# A helical minibinder meets a DUF1364 protein

The target is a DUF1364 domain-containing protein from Burkholderiaceae, and the sequence used here may be just one domain of it. The site centers on a helix near its C-terminus, where hydrophobic and charged side chains sit close together, and extends over neighboring loops.

Target sequence: MTARISGLGIPKALTYRNKRIRESARDEECLVRLPGICMHGTAATIWSHYRGSAGGKGGALKSDDLCGAYACTACDAAYDGQQPPPAGMTYADVVAAWHEGHIRSIVRLHAKGVI

Starting binder, 69 residues: MLSEIFKKGYEYMKKTGGNISEEVMAEMKSLIDKGDEEALVRLAKEKGISLEDYNFFLRALVEEREKRQ

Backbone model:
Amino acid sequence: MTARISGLGIPKALTYRNKRIRESARDEECLVRLPGICMHGTAATIWSHYRGSAGGKGGALKSDDLCGAYACTACDAAYDGQQPPPAGMTYADVVAAWHEGHIRSIVRLHAKGVI
Amino acid sequence: MLSEIFKKGYEYMKKTGGNISEEVMAEMKSLIDKGDEEALVRLAKEKGISLEDYNFFLRALVEEREKRQ
């Protein structure tokens, strides 16, 4: 292969996979922090993958290990659509909180040397 | 200095209406190196950085690091 193409035409072979990221959630706090839902502490934190707009399957980003966040299982369930949003929030607000958590999580992964 | 991978990602983002300039990408990298989580959240919100654009940036960051081994 002499060249790679990025963007909307990102080849599926460029989906980033990193087991160390998925295993790194031990002892991490939830960085999504949905009010009234977040379990807080470190006991239930997982690597929550991007879920897309419909809460279902979609593009390569859903399988990309860089597209995730440290989330407690309750915040992940709300993002996954298995639990209603917190009082006073829409689902769009939950997605926004998850995106902020994703940004924080990447900084945390970098600081830890995982990436 | 931005790697070739960063430059290709930047050109693609420009074609698709992405809003990450080279200057903003350098600032994001600096904040990641400093470990300043909340500053990066604020920057991303201020610049309207989409998840897609952020993922291109992050992939370039990881590939650049691996290349420097």
């Amino acid at each position: 292969m002499t060249a790679r193409i990025s963007g909307l035409g990102i080849p599926k072979a460029l989906t980033y996979r990193n087991k160390r990221i998925r295993e790194s959630a031990r002892d991490e706090e939830c960085l999504v922090r949905l009010p009234g839902i977040c379990m807080h502490g470190t006991a239930a934190t997982i690597w929550s993958h991007y879920r897309g707009s419909a809460g279902g399957k979609g593009g390569a980003l859903k399988s990309d290990d860089l597209c995730g966040a440290y989330a407690c299982t309750a915040c992940d369930a709300a993002y996954d659509g298995q639990q209603p949003p917190p009082a006073g929030m829409t689902y769009a607000d939950v997605v926004a909180a998850w995106h902020e958590g994703h940004i924080r999580s990447i900084v945390r992964l970098h600081a830890k040397g995982v990436i | 200095m931005l790697s070739e991978i960063f430059k290709k990602g930047y050109e693609y983002m420009k074609k698709t209406g992405g809003n990450i300039s080279e200057e903003v990408m350098a600032e994001m990298k600096s904040l990641i190196d400093k470990g300043d989580e909340e500053a990066l959240v604020r920057l991303a919100k201020e610049k309207g950085i989409s998840l897609e654009d952020y993922n291109f940036f992050l992939r370039a960051l990881v590939e650049e690091r691996e290349k420097r081994q």

Every structure and outcome here is computed, and none has been measured.

The binder's helix 3 lies along the target's E100, I103, R104 and V107, while its helix 4 runs from the target's Y50 toward Y16 and I115. Each mutant is made from, and compared with, the best design so far, called the template. Mutated positions always belong to the binder.

## Helix 4 and the target's loops

The mutant L40→W, L51→Y, F56→Q is predicted to be strongly deleterious. W40 adds the target's I106 to its neighbors and Y51 adds C67 and H99, but Q56 leaves the target's G7, and binder N55 loses the target's L61 and C67. The larger rings may crowd the surface.

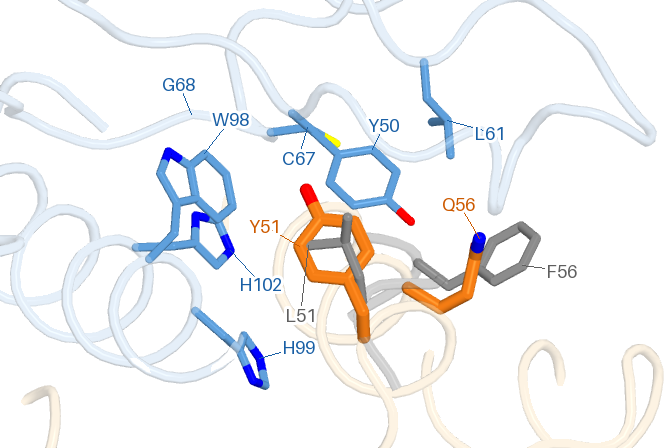
Binder L51→Y and F56→Q near target Y50, C67, H99 and H102, with old side chains gray, new ones orange and target residues blue. Dashes in these pictures mark polar contacts in a single prediction; the text goes by what most predictions agree on, which may be fewer bonds.

G9→A with L51→N comes out neutral in the prediction. Position 9 has no stable contact either way. N51 stays against the target's Y50 and trades contact with H102 for a hydrogen bond to H99, suggesting room for a polar group here.

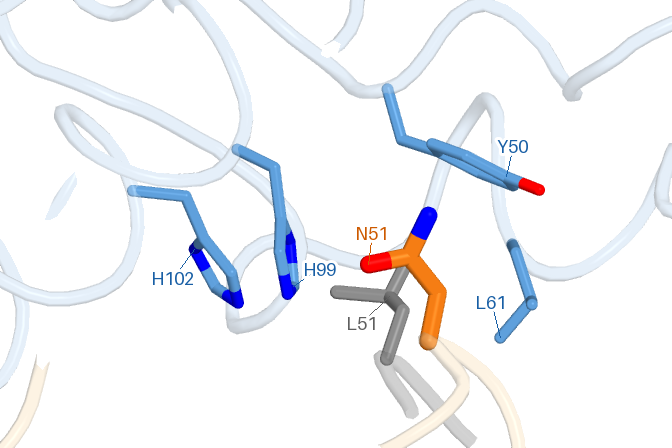
Binder L51→N beside target Y50, H99 and H102.

Y12→A, Y54→H and E66→P together rank about level with the template. A12 gives up the target's G7 and L8, H54 keeps H102 but not I103, and P66 loses a faint touch on Y16. Those lost contacts appear dispensable.

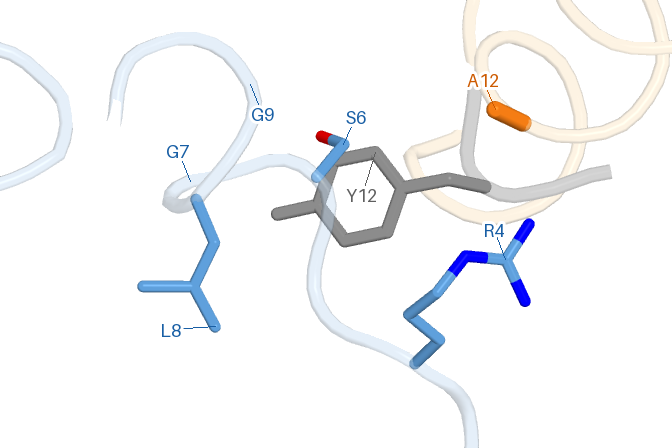
Binder Y12→A near target R4, G7 and L8.

The combination E52→D, R59→I, V62→I is computed to be unfavorable. Position 52 only grazes the target's L61, and I62 adds I115. Isoleucine at 59 cannot replace arginine's hydrogen bond to the target's L14 backbone and meets I10 instead. The pose shifts, perhaps for want of that anchor.

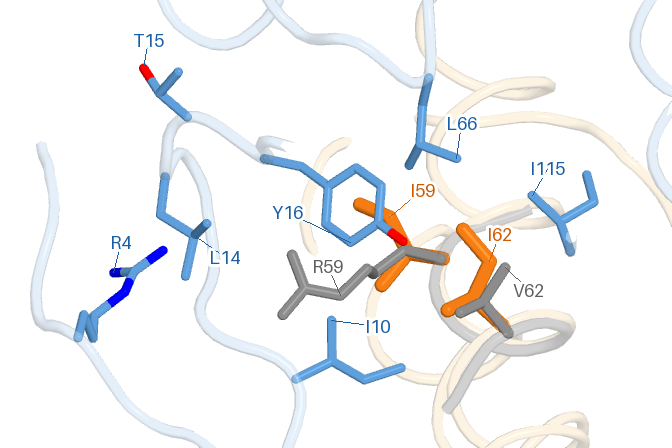
Binder R59→I and V62→I among target I10, L14, Y16 and I115.

## The ends of the target's helix

E37→L, A44→K and F56→V make a mutant that ranks worse. K44 rests against the target's I103, and V56 loses G7. L37 keeps R104 but forfeits V107 and the salt bridge to R108, a plausible cost of removing an acid beside arginines.

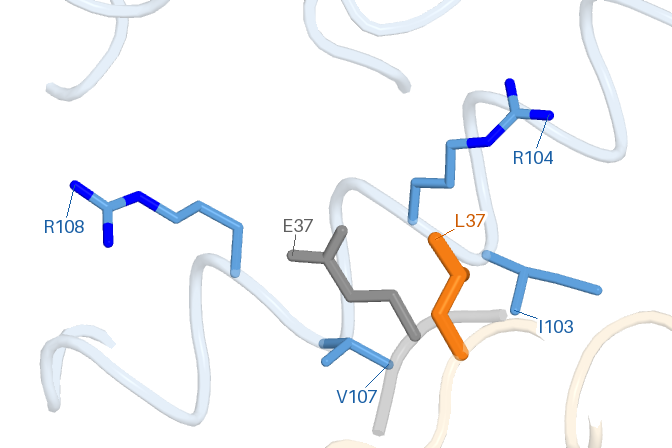
Binder E37→L facing target R104, V107 and R108.

K15→A plus R65→H is predicted to be beneficial. Position 15 stays clear of the target. R65 hydrogen-bonded to the backbone of the target's I115, whereas H65 lies against both V114 and I115. A compact ring may suit this hydrophobic tail, though neither mutation is tested alone. Both enter the template.

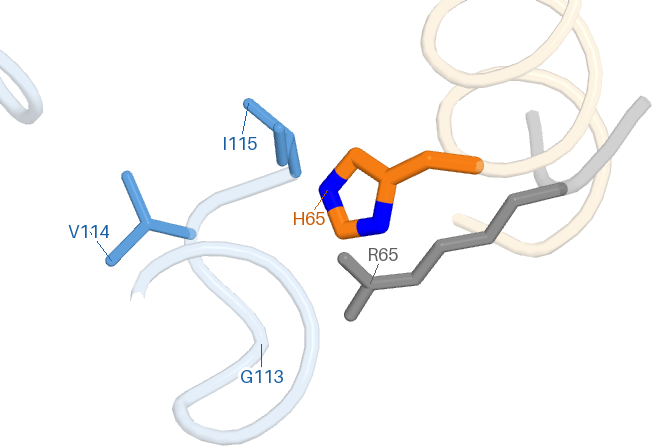
Binder R65→H beside target G113, V114 and I115.

The pair K8→F and I32→L ranks worse than this new template. F8 finds the target's L8, and L32 extends from H110 to I106 and V107. Meanwhile, binder L40 loses the target's V107, so the new contacts may come at a neighbor's expense.

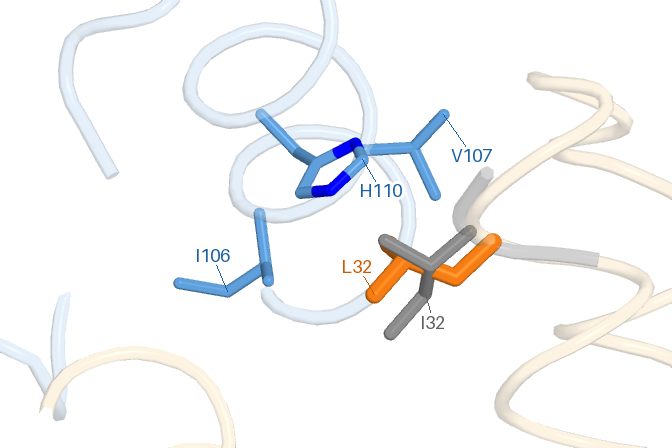
Binder I32→L near target I106, V107 and H110.

V41→K with R59→I is computed to be highly unfavorable. K41 pairs with the target's E100 but brings positive charge close to R104, and the salt bridges from binder E37 and E38 to the target's R108 and R104 vanish. I59 also surrenders the target's L14 backbone and D64. Either disruption could be costly.

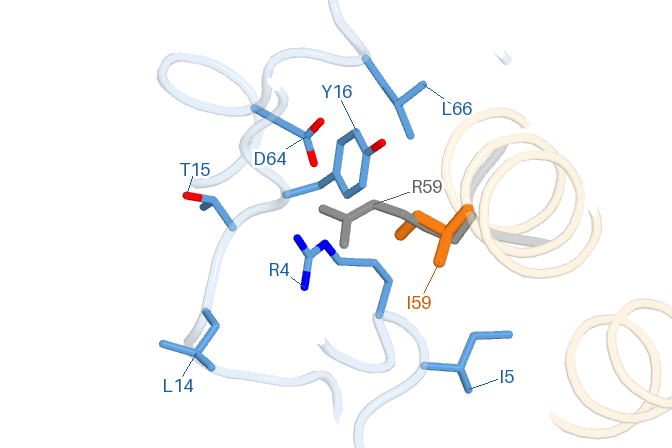
Binder R59→I near target I5, L14, D64 and L66.

For G35→W and D36→Y, the prediction is strongly deleterious. The original loop residues only skim the target's V107, and the mutant cannot be placed reliably on the target. Replacing glycine may strain the turn, but there are no dependable contacts to check.

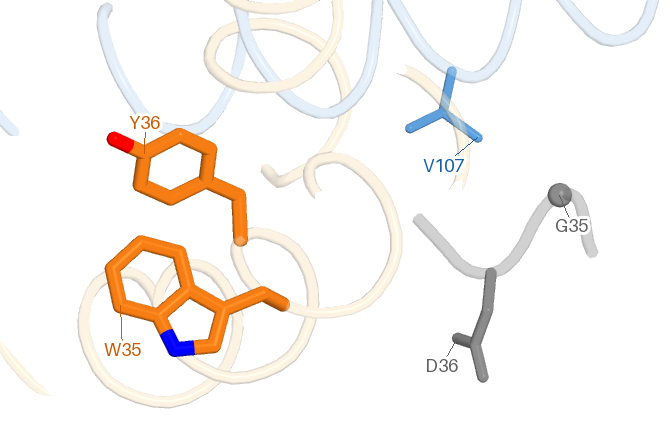
Binder G35→W and D36→Y, overlaid on the earlier pose near target V107.

## The central hydrophobic patch

Y54→F, F56→K and V62→A are together computed to be favorable. Y54 met only the target's H102 in the template, while F54, lacking the hydroxyl, also reaches I103 and I106. Position 56 has no stable contact before or after, and A62 keeps the target's Y16 and L66 but releases I115. A better hydrophobic fit at 54 is possible, although the credit is shared. All three are carried forward.

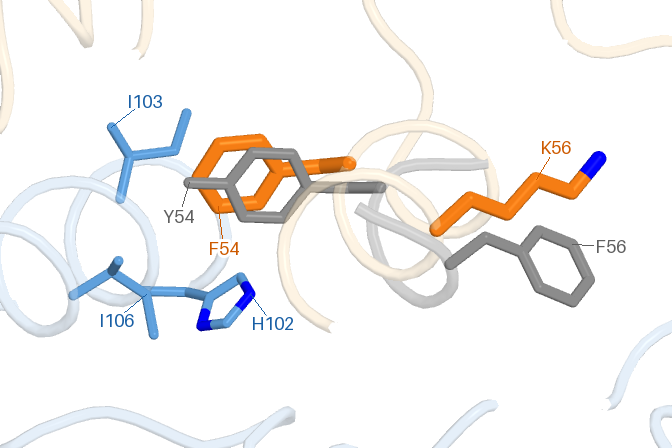
Binder Y54→F and F56→K, with target H102, I103 and I106.

The mutant V41→N, L58→W, A62→F ranks far worse. N41 hydrogen-bonds to the target's E100 backbone, and both new rings reach I115. However, the pose moves and binder R59 loses its bond to the target's L14, suggesting too much bulk under helix 4.

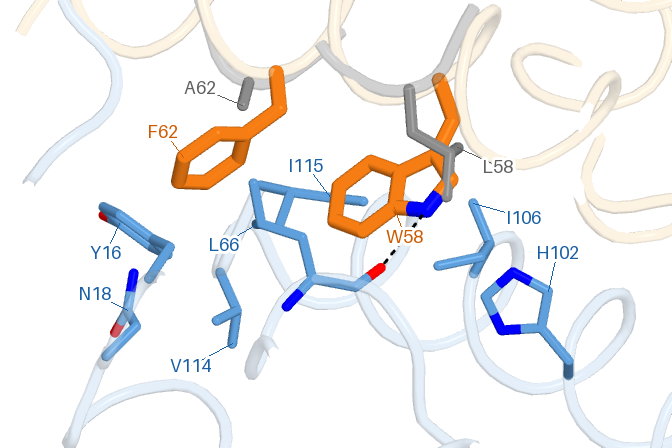
Binder L58→W and A62→F among target Y16, L66, I106 and I115.

V41→I with A44→Y is predicted to be neutral. I41 adds the target's R104 and Y44 settles against I103, while binder L40 and F54 lose the target's V107 and I106, respectively. Gains and losses may cancel.

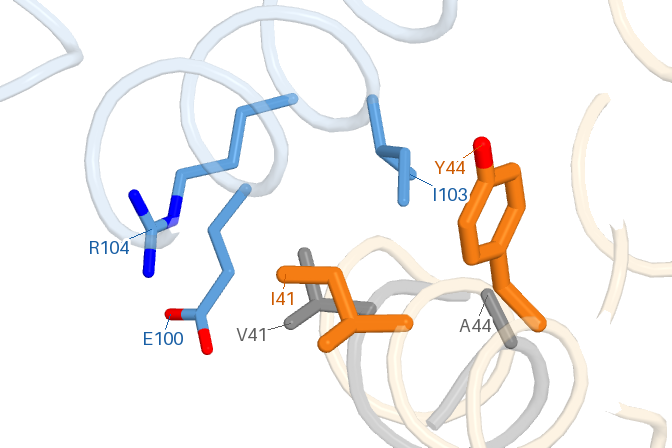
Binder V41→I and A44→Y beside target E100, I103 and R104.

Pairing V41→I with L51→F also leaves the ranking essentially unchanged. F51 keeps the target's Y50, W98 and H99 and adds L61, C67 and H102, but binder L40 and F54 suffer the same losses. A broader footprint need not improve predicted binding.

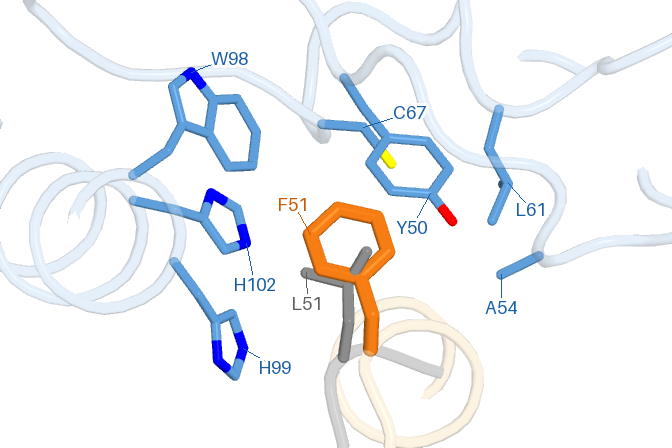
Binder L51→F among target Y50, L61, C67, W98, H99 and H102.

V41→L, F54→Y and R68→L are predicted to be very deleterious as a set. Y54 loses the target's I106, and L68 drops light contacts with H110 and I115. L41 reaches the target's R104, as isoleucine did, but this time binder E38 loses its salt bridge to that arginine, which may matter more.

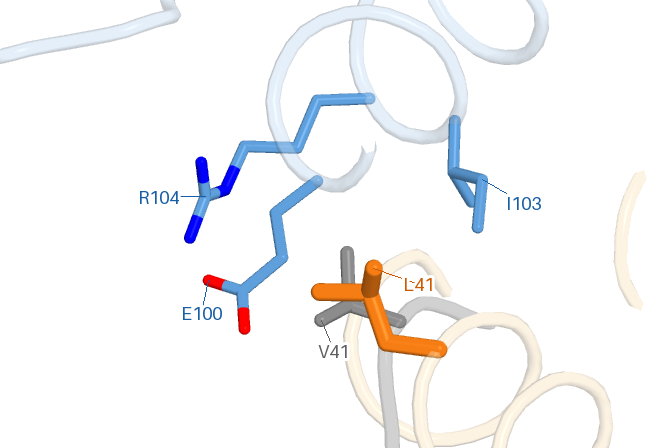
Binder V41→L facing target E100, I103 and R104.

## Around the target's V107 and I115

The conservative-looking trio D33→Q, E37→D, L40→I ranks much worse. Position 33 still just brushes the target's H110. The shorter D37 loses the salt bridge to R108, I40 loses V107, and binder L61 parts from the target's H110 and I115. Reach and shape seem to count alongside chemical class.

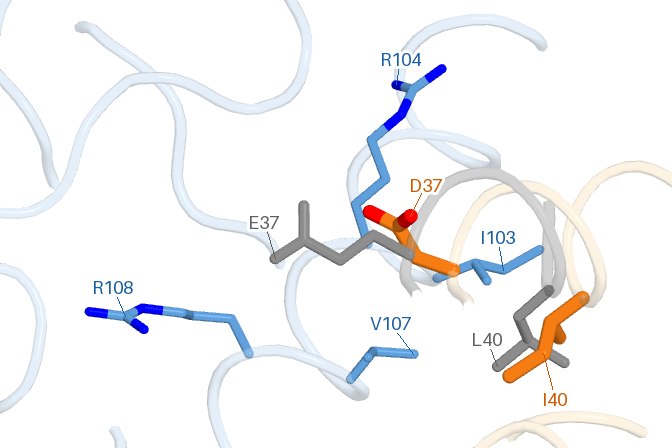
Binder E37→D and L40→I along target I103, R104, V107 and R108.

L40→V, L58→M and R68→M are computed to be sharply unfavorable. V40 retains the target's I103 and V107, but M58 loses L66 and M68 has no lasting contact. Binder L61 again leaves the target's H110 and I115, and binder H65 loses a hydrogen bond to the target's V114 backbone. This end of helix 4 appears to loosen.

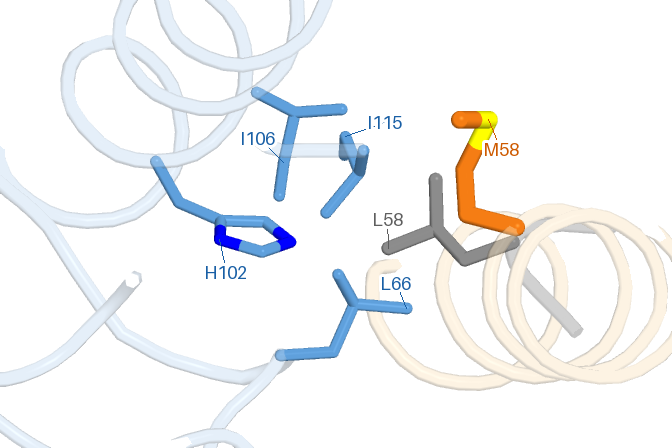
Binder L58→M near target L66, I106 and I115.

## The rim of the site

With A15→N, G35→V and E63→W, the design ranks far worse. N15 stays off the target, and V35 meets its V107 and A111. W63, at a previously unengaged position, contacts the target's I10, L14, T15 and Y16 and hydrogen-bonds to D64. Yet the pose shifts, and binder L61 loses the target's H110 and I115. The new ring or the lost glycine could be responsible.

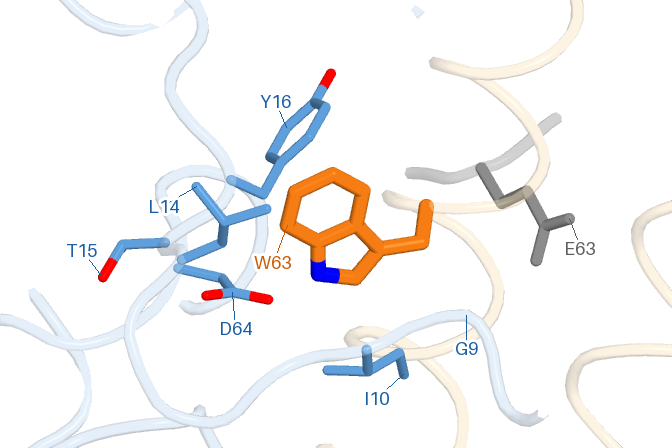
Binder E63→W near target I10, L14, Y16 and D64, with the old binder overlaid on the new pose.

A44→S, L51→T and F54→Y yield a neutral prediction. S44 and T51 both hydrogen-bond to the target's H99, while T51 loses W98 and Y54 loses I106. The polar contacts may compensate, or phenylalanine's advantage at 54 may simply be small.

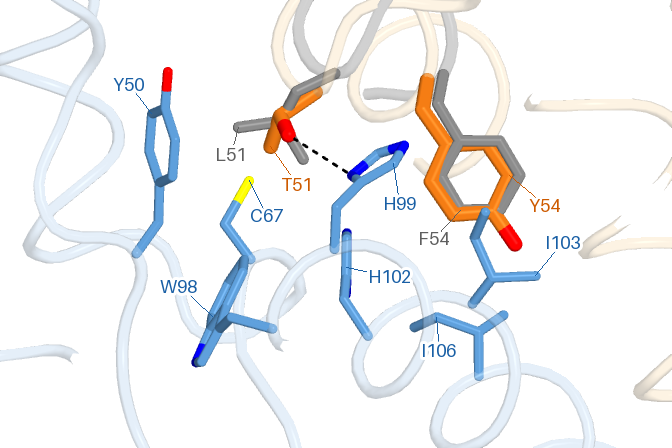
Binder L51→T and F54→Y near target Y50, H99, H102 and I106.

D36→V with E66→H ranks about the same as the template. Position 36 still skims the target's V107, and H66 gives up a marginal contact with Y16. Neither seems to bear much of the interface.

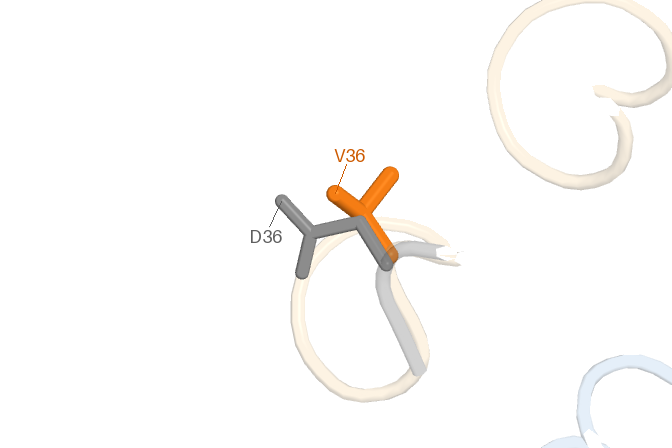
Binder D36→V, with no target residue close enough to show.

## What the target wants

The best design carries K15→A, Y54→F, F56→K, V62→A and R65→H. It ranks far better than the start, and its interface is predicted with confidence.

Final binder: MLSEIFKKGYEYMKATGGNISEEVMAEMKSLIDKGDEEALVRLAKEKGISLEDFNKFLRALAEEHEKRQ

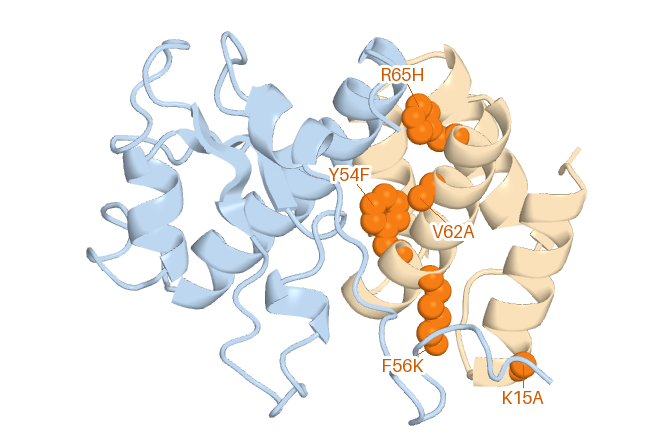
The final complex, with the target pale blue, the binder pale orange and side chains changed from the start as orange spheres.

Every mutant combines mutations, so preferences at single positions are inferences. On helix 3, the predictions favor acids facing the target's arginines: binder E37 with R108, and binder E38 with R33 and R104. Binder K45 pairs with the target's E100. Leucine at 40 and valine or isoleucine at 41 cover the target's I103.

On helix 4, they favor an aromatic ring at 54 and leucine at 58 over the target's H102, I103 and I106 patch. Arginine at 59 engages the target's L14 backbone and D64, and a small residue at 62 suits its Y16 and L66. Binder L61 and H65 hold the target's C-terminal tail. Position 51 is more forgiving, accepting leucine, phenylalanine or a small polar side chain that bonds to the target's H99.

The predictions argue against shortening or neutralizing binder E37, placing positive charge at 41, replacing G35 or R59, and loading 58 and 62 with large rings. Extra contacts bring no predicted benefit here when established ones are lost along the way.